Student: The target is the HSP20 family molecular chaperone IbpA from Anaerolineae.

Target sequence: MDEFEKREQSRGTIKVTAQIVNLKLRYTPHAWHPATDLFETADEYLIKVEIAGLNEEDITVCIEGNSVLVSGERPLVNPDGAFHRLEIPYGEFNTMVDVPNDIDHKNIQAIYKNGFLEIRLPKILPVNIKVK

Starting minibinder sequence: MTLREQLVAAVKSGKATEADIRALVEAIGREVKSPGREVMLALKELDTDPNAVLLRAAGKEVMKKNMQPVKVKQ

Backbone model:
Amino acid sequence: MDEFEKREQSRGTIKVTAQIVNLKLRYTPHAWHPATDLFETADEYLIKVEIAGLNEEDITVCIEGNSVLVSGERPLVNPDGAFHRLEIPYGEFNTMVDVPNDIDHKNIQAIYKNGFLEIRLPKILPVNIKVK
Amino acid sequence: MTLREQLVAAVKSGKATEADIRALVEAIGREVKSPGREVMLALKELDTDPNAVLLRAAGKEVMKKNMQPVKVKQ
Repeated sequence: MDEFEKREQSRGTIKVTAQIVNLKLRYTPHAWHPATDLFETADEYLIKVEIAGLNEEDITVCIEGNSVLVSGERPLVNPDGAFHRLEIPYGEFNTMVDVPNDIDHKNIQAIYKNGFLEIRLPKILPVNIKVK
Repeated sequence: MTLREQLVAAVKSGKATEADIRALVEAIGREVKSPGREVMLALKELDTDPNAVLLRAAGKEVMKKNMQPVKVKQ
């Protein structure tokens, strides 16, 4: 370890704490948010998310009540070169959709194909209670 | 103030400890109808705040505990 690094390490607890706060400020990644539609028919909701360049195992879909969370990470593979234009978002992504009515959690389907994630969410149909 | 508002304010203050954040997240888990949603809304409100890293681990625990996974197929 060179003398410069030893001096930095020996400057005390207060400076180390301030450096940790500064590192958090520099390295807090912003998740990007893929374009997302919510569509409704009589029988179901359809969520369609535009997220190209992944495999289905890179995408997490989770549900709580009427909220659907889609998350994952699109990695920037390590290119040996220089970007002249960098507009495609990379890194962690998420989008969350609240559906307006209750859904049947047991029959939800999520399919990833052609760069689109489609989530079909059947509505809960009323159950008639018959009195014998 | 709602618990989500308290959580956001605590994170933004820069003075809350990880234990303080975890206690608020645990209170959300006990008291609100959709704890995963509430934590995600807090993270969204804190999207550009560098202190949001303090919420990340506790938030993931609440989301994992409360949100049902759906298998993605090809």

Every structure and every effect on binding here is a computational prediction, not a measurement.

What is the expected affinity change for the binder's S34G variant?

Tutor: None to speak of. Ser34, in a binder loop, rests against the target's Glu64, and glycine keeps only a glancing contact. The small side chain seems to contribute little. The starting design remains the reference.

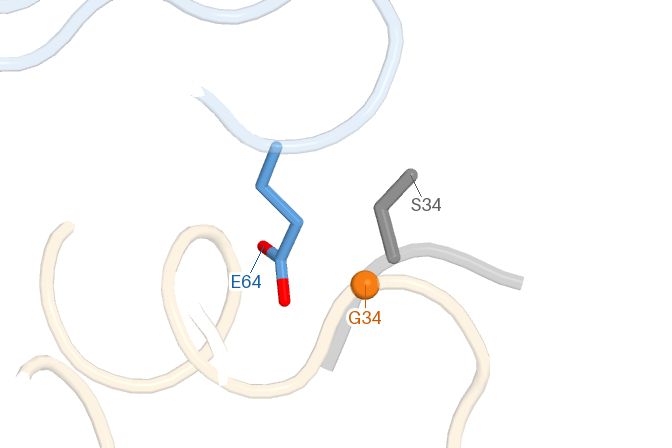
S34G beside target Glu64, with the old side chain gray, the new one orange and target residues blue. These views use one predicted model apiece and draw its polar contacts as dashes; the description keeps to bonds found in a majority of the models.

Student: Is V72H a neutral change as far as binding goes?

Tutor: No, it's predicted to be very detrimental. The binder's loop residue Val72 nestles against target Glu56, Val61 and Leu117. Histidine keeps Glu56 but trades the two hydrophobic partners for Ala110, and binder Lys73 loses its backbone hydrogen bond with target Tyr112. A larger, polar ring probably fits this spot poorly, and valine stays.

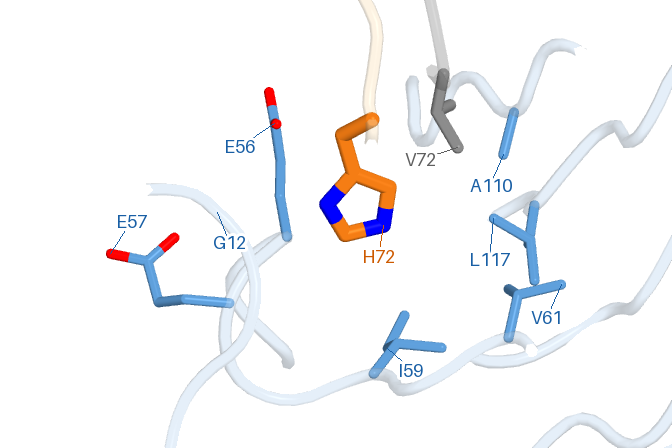
V72H among target residues including Glu56, Val61, Ala110 and Leu117.

Student: Tell me whether D47Y/V70Y binds better or worse than the reference.

Tutor: Neither; predicted binding looks about equal. In a binder loop, Tyr47 keeps the backbone hydrogen bond to target His30 and now also leans on it. In the binder's strand, Tyr70 retains backbone pairing with target Val61 and contact with Ile63 and Ile108, but exchanges packing against Val61 for hydrogen bonds to His105. The two mutations could each be neutral or could cancel, and neither is kept.

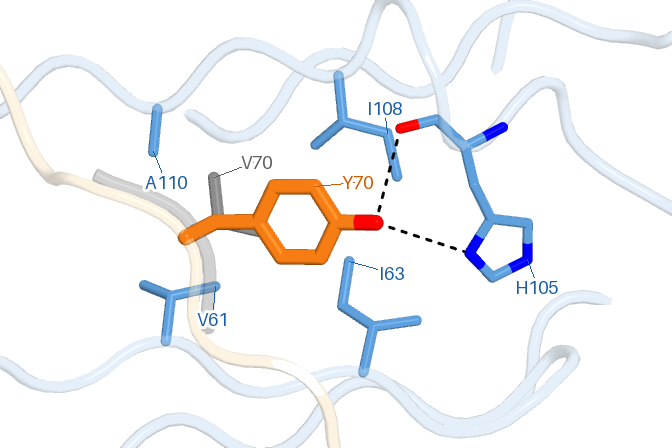
V70Y with target Val61, Ile63, His105, Ile108 and Ala110.

Student: Does R37L/P69M strengthen the binder's hold on the target?

Tutor: Yes, it strengthens predicted binding. Arg37, in a binder helix, touches target Ser67 and Met96 and forms a salt bridge with Asp98. Leucine gives up Asp98, keeps the backbone hydrogen bond to target Glu64, and adds packing against Cys62, Glu64 and Leu69. In the binder's strand, Pro69 only grazes target Val61 and Cys62, whereas methionine settles against Cys62.

The binder also shifts. Its Met40 trades target Met96 for Cys62, its Leu41 gains target Leu69 and Asn94, and its Met67 loses target Ile63 and Leu69. Better coverage of a largely hydrophobic patch may explain the gain, though neither mutation can be credited alone. This candidate becomes the reference.

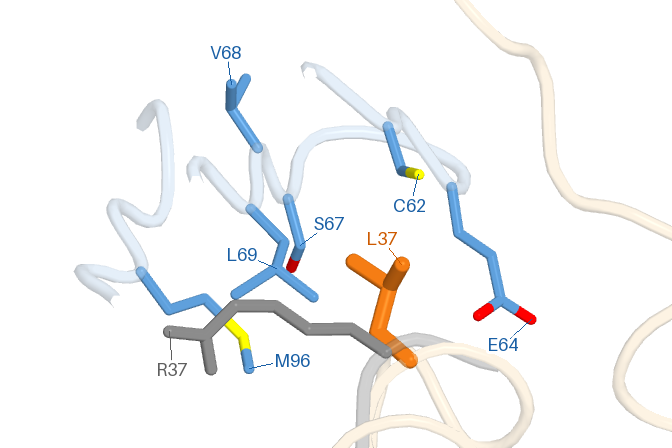
R37L near target Cys62, Glu64, Ser67, Leu69 and Met96, with the old binder laid onto the new pose.

Student: Indicate whether T48V raises, lowers, or preserves binding.

Tutor: It lowers predicted binding sharply. The binder's loop residue Thr48 has no steady target contact, yet with valine the binder cannot be placed reliably. The contacts don't explain this; perhaps the hydroxyl supports the loop's shape. Threonine stays.

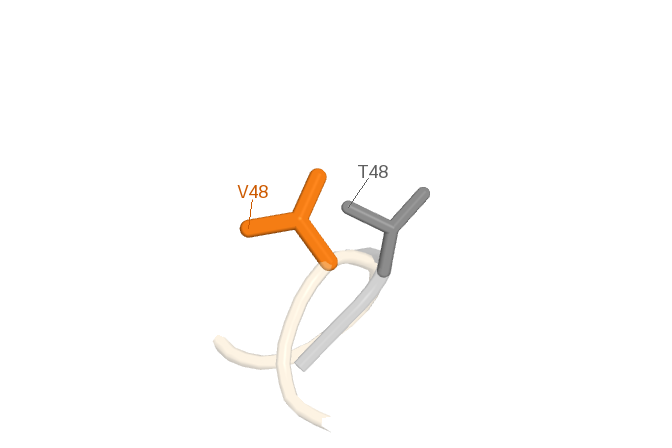
T48V laid onto the earlier design's pose, with no target residue close enough to draw.

Student: What affinity change is expected for Q68N?

Tutor: A decrease. Gln68, in the binder's strand, pairs with the backbone of target Ile63 and hydrogen-bonds to the backbone of His105. Asparagine keeps the pairing but loses His105, probably because it is one carbon shorter. The reference is unchanged.

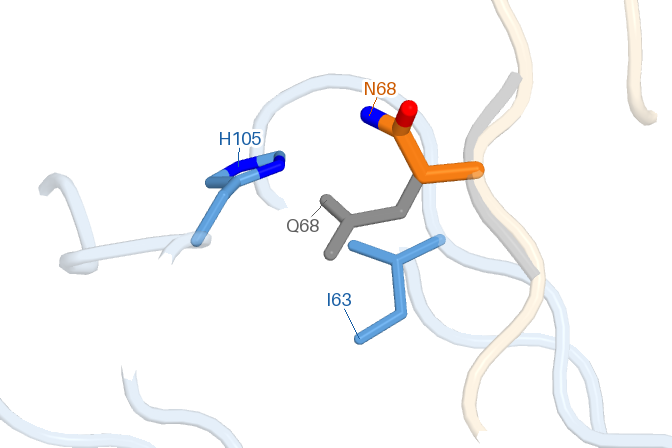
Q68N with target Ile63 and His105.

Student: Is K73W neutral for binding?

Tutor: Yes, it's predicted to be neutral. Both residues at this binder loop position make backbone hydrogen bonds with target Ala110 and Tyr112, which may be why the side chain matters little. Binder Val72 loses contact with target Ile59 at no evident cost. Lysine stays.

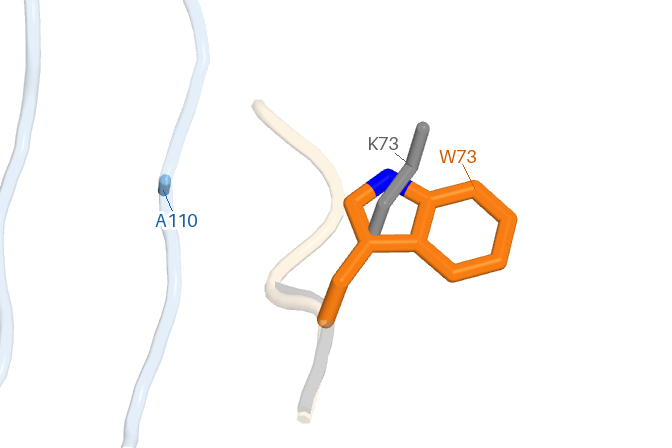
K73W beside target Ala110.

Student: Does M67V leave binding better or worse than the reference?

Tutor: Better, by prediction. Methionine and valine in this binder loop both lie against target Cys62 and Glu64, so the contacts don't account for the gain. A short, branched side chain might steady the approach to the strand. Val67 joins the reference.

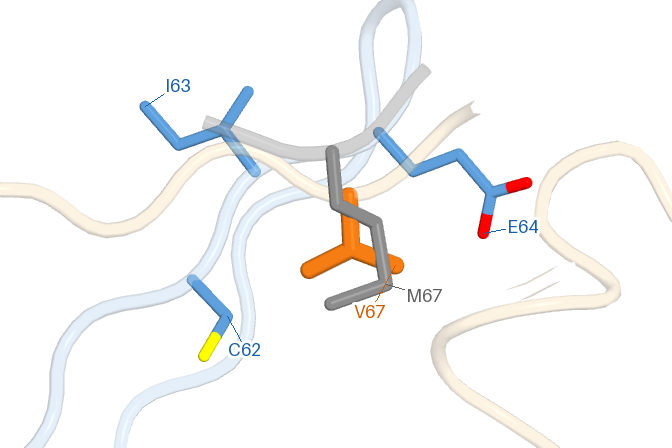
M67V with target Cys62, Ile63 and Glu64.

Student: Does N51R tighten the binder's grip?

Tutor: No, computed binding stays roughly where it was. Neither asparagine nor arginine at this binder helix position makes lasting contact with the target, so the added charge apparently finds no partner. It isn't carried forward.

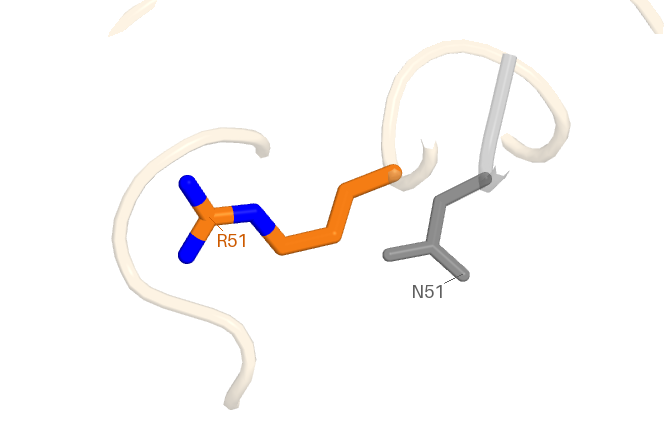
N51R, with no target residue close enough to draw.

Student: On the present reference, does T48V raise, lower, or preserve binding?

Tutor: It again lowers predicted binding greatly. Binder Thr48 still has no consistent target partner, and the valine candidate again has no dependable bound position. Having Val67 in the binder doesn't rescue it, so threonine remains.

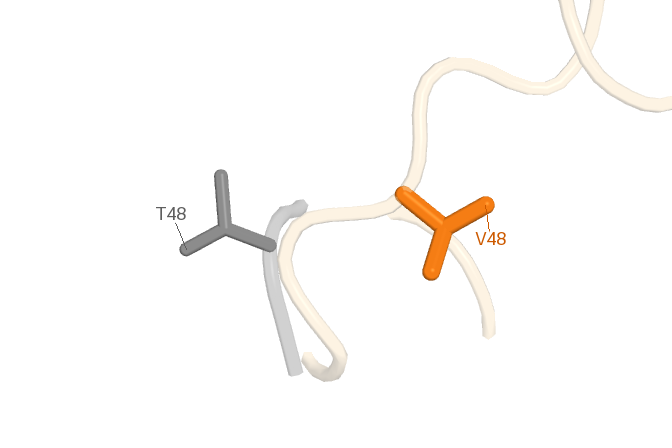
T48V superimposed on the earlier design's pose, with no target residue near enough to show.

Student: What is the expected affinity change for N66D?

Tutor: Essentially none. Asn66, in a binder helix, sits against target Glu64, while aspartate only brushes Ile63 and Glu64. Like charges may keep the two acids apart, but the contact appears dispensable. The reference stands.

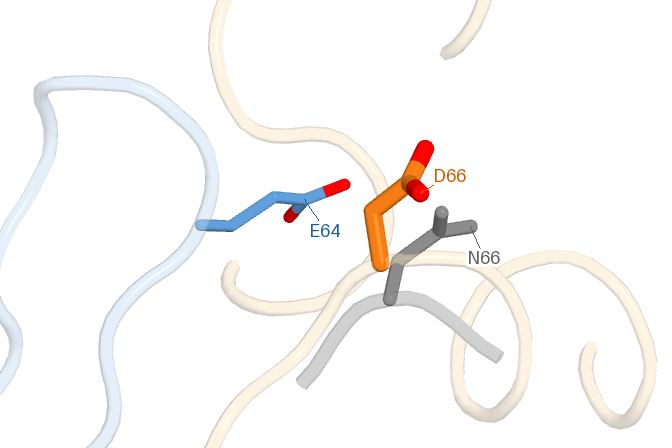
N66D beside target Glu64.

Student: Is M69L a neutral change?

Tutor: Yes, neutral as modelled. Met69 in the binder's strand lies against target Thr60 and Cys62, whereas leucine just skims those two and Val61. Close packing here seems unnecessary in this design, though methionine is retained.

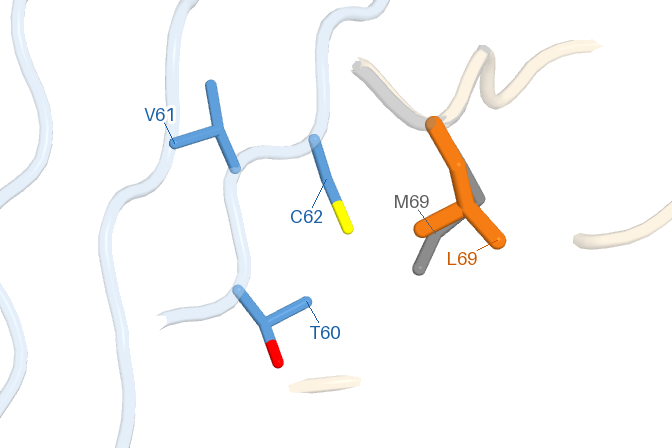
M69L with target Thr60, Val61 and Cys62.

Student: Tell me whether K44Q leaves binding better or worse.

Tutor: Better, according to the prediction. Lys44, on the same binder helix as Leu37, touches target Ser71. Glutamine instead rests against target Glu92 and hydrogen-bonds to Asn94 and the backbone of Phe93. Its amide can both donate and accept hydrogen bonds, which probably suits this stretch of target strand. This candidate is the new reference.

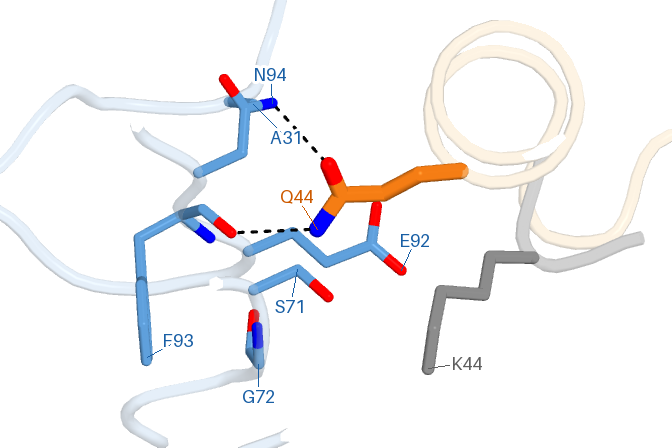
K44Q among target residues including Ser71, Glu92, Phe93 and Asn94.

Student: Does Q44K/E45Q strengthen binding?

Tutor: No, predicted binding gets weaker. Binder Lys44 returns to target Ser71, giving up Glu92 and the hydrogen bonds to Phe93 and Asn94. Next along the binder helix, Glu45 grazes target Pro29 and His30, and glutamine grazes only His30. Given the previous candidate, the reversal at 44 is the likely cause, although E45Q isn't tested alone. Neither is kept.

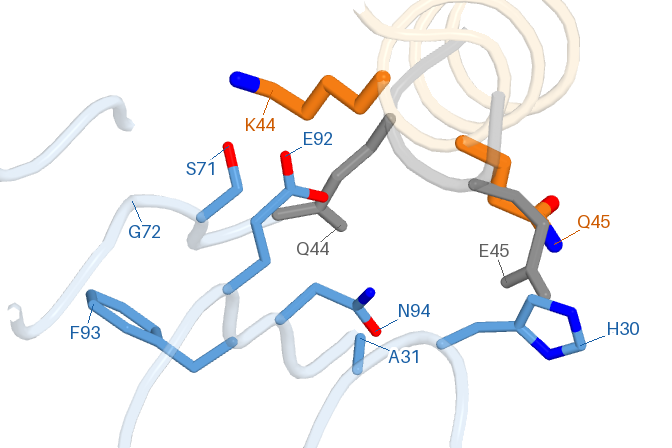
Q44K/E45Q with target residues including His30, Ser71, Glu92, Phe93 and Asn94.

Student: Indicate whether Q44S raises, lowers, or preserves binding.

Tutor: It lowers computed binding. Serine makes a hydrogen bond to target Glu92 but loses those to Phe93 and Asn94. Polarity alone seems insufficient: serine probably lacks the reach, while lysine has length but no amide. Glutamine stays.

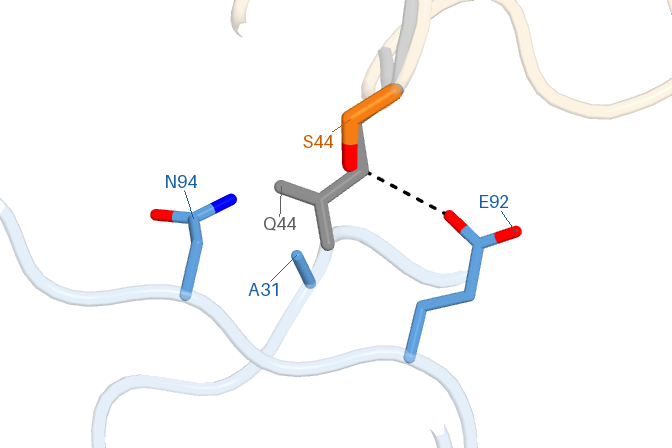
Q44S near target Ala31, Glu92 and Asn94, with the old binder laid onto the new pose.

Student: What affinity change is expected for L41F?

Tutor: A large decrease. Leu41, on that same binder helix, fits against target Leu69, Asn94 and Met96. Phenylalanine loses Met96, and binder Gln44 no longer rests against target Glu92. The rigid ring may be too bulky, disturbing its neighbour one turn along. Leucine stays.

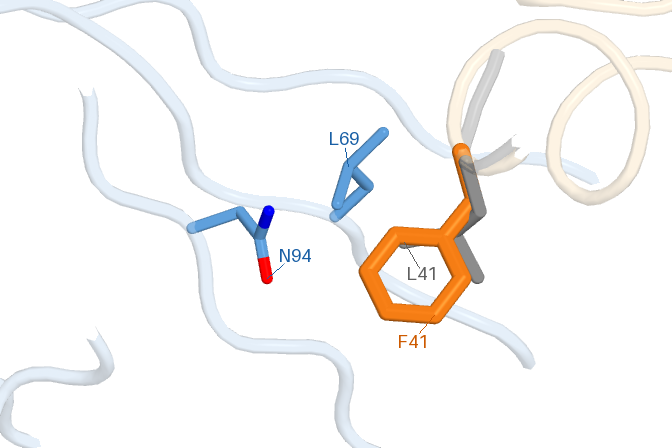
L41F near target Leu69 and Asn94, with the old binder laid onto the new pose.

Student: Which design comes out best overall?

Tutor: The one carrying R37L/K44Q/M67V/P69M. Its predicted binding is far better than the starting design's, and its interface is modelled with confidence.

Final sequence: MTLREQLVAAVKSGKATEADIRALVEAIGREVKSPGLEVMLALQELDTDPNAVLLRAAGKEVMKKNVQMVKVKQ

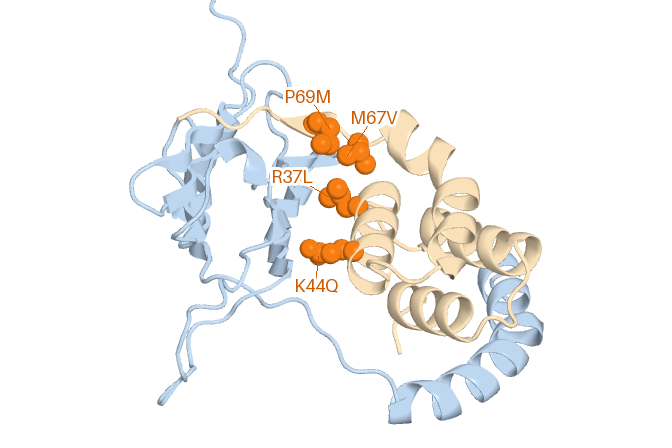
The final complex, with the target pale blue, the binder pale orange and side chains that differ from the start as orange spheres.

Student: What does this target want from a binder?

Tutor: The predictions favor a helix and a strand working together. On the binder's helix, they favor leucines at 37 and 41 covering the target's Cys62, Leu69 and Met96 patch, and glutamine at 44 reaching target Phe93 and Asn94.

In the binder's strand and the loop beyond, positions 68, 70 and 73 pair their backbones with target Ile63, Val61, Ala110 and Tyr112. Around that framework, the favored side chains are a compact valine at 67, a glutamine at 68 long enough to reach target His105, and a small hydrophobic valine at 72. Binder positions 34, 51, 66 and 73 tolerate the replacements tried, and 69 takes methionine or leucine.

The predictions argue against bulky rings at binder positions 41 and 72, shorter side chains at 44 and 68, and lysine at 44. They also favor keeping the binder's Thr48 over valine, even though it makes no steady contact with the target.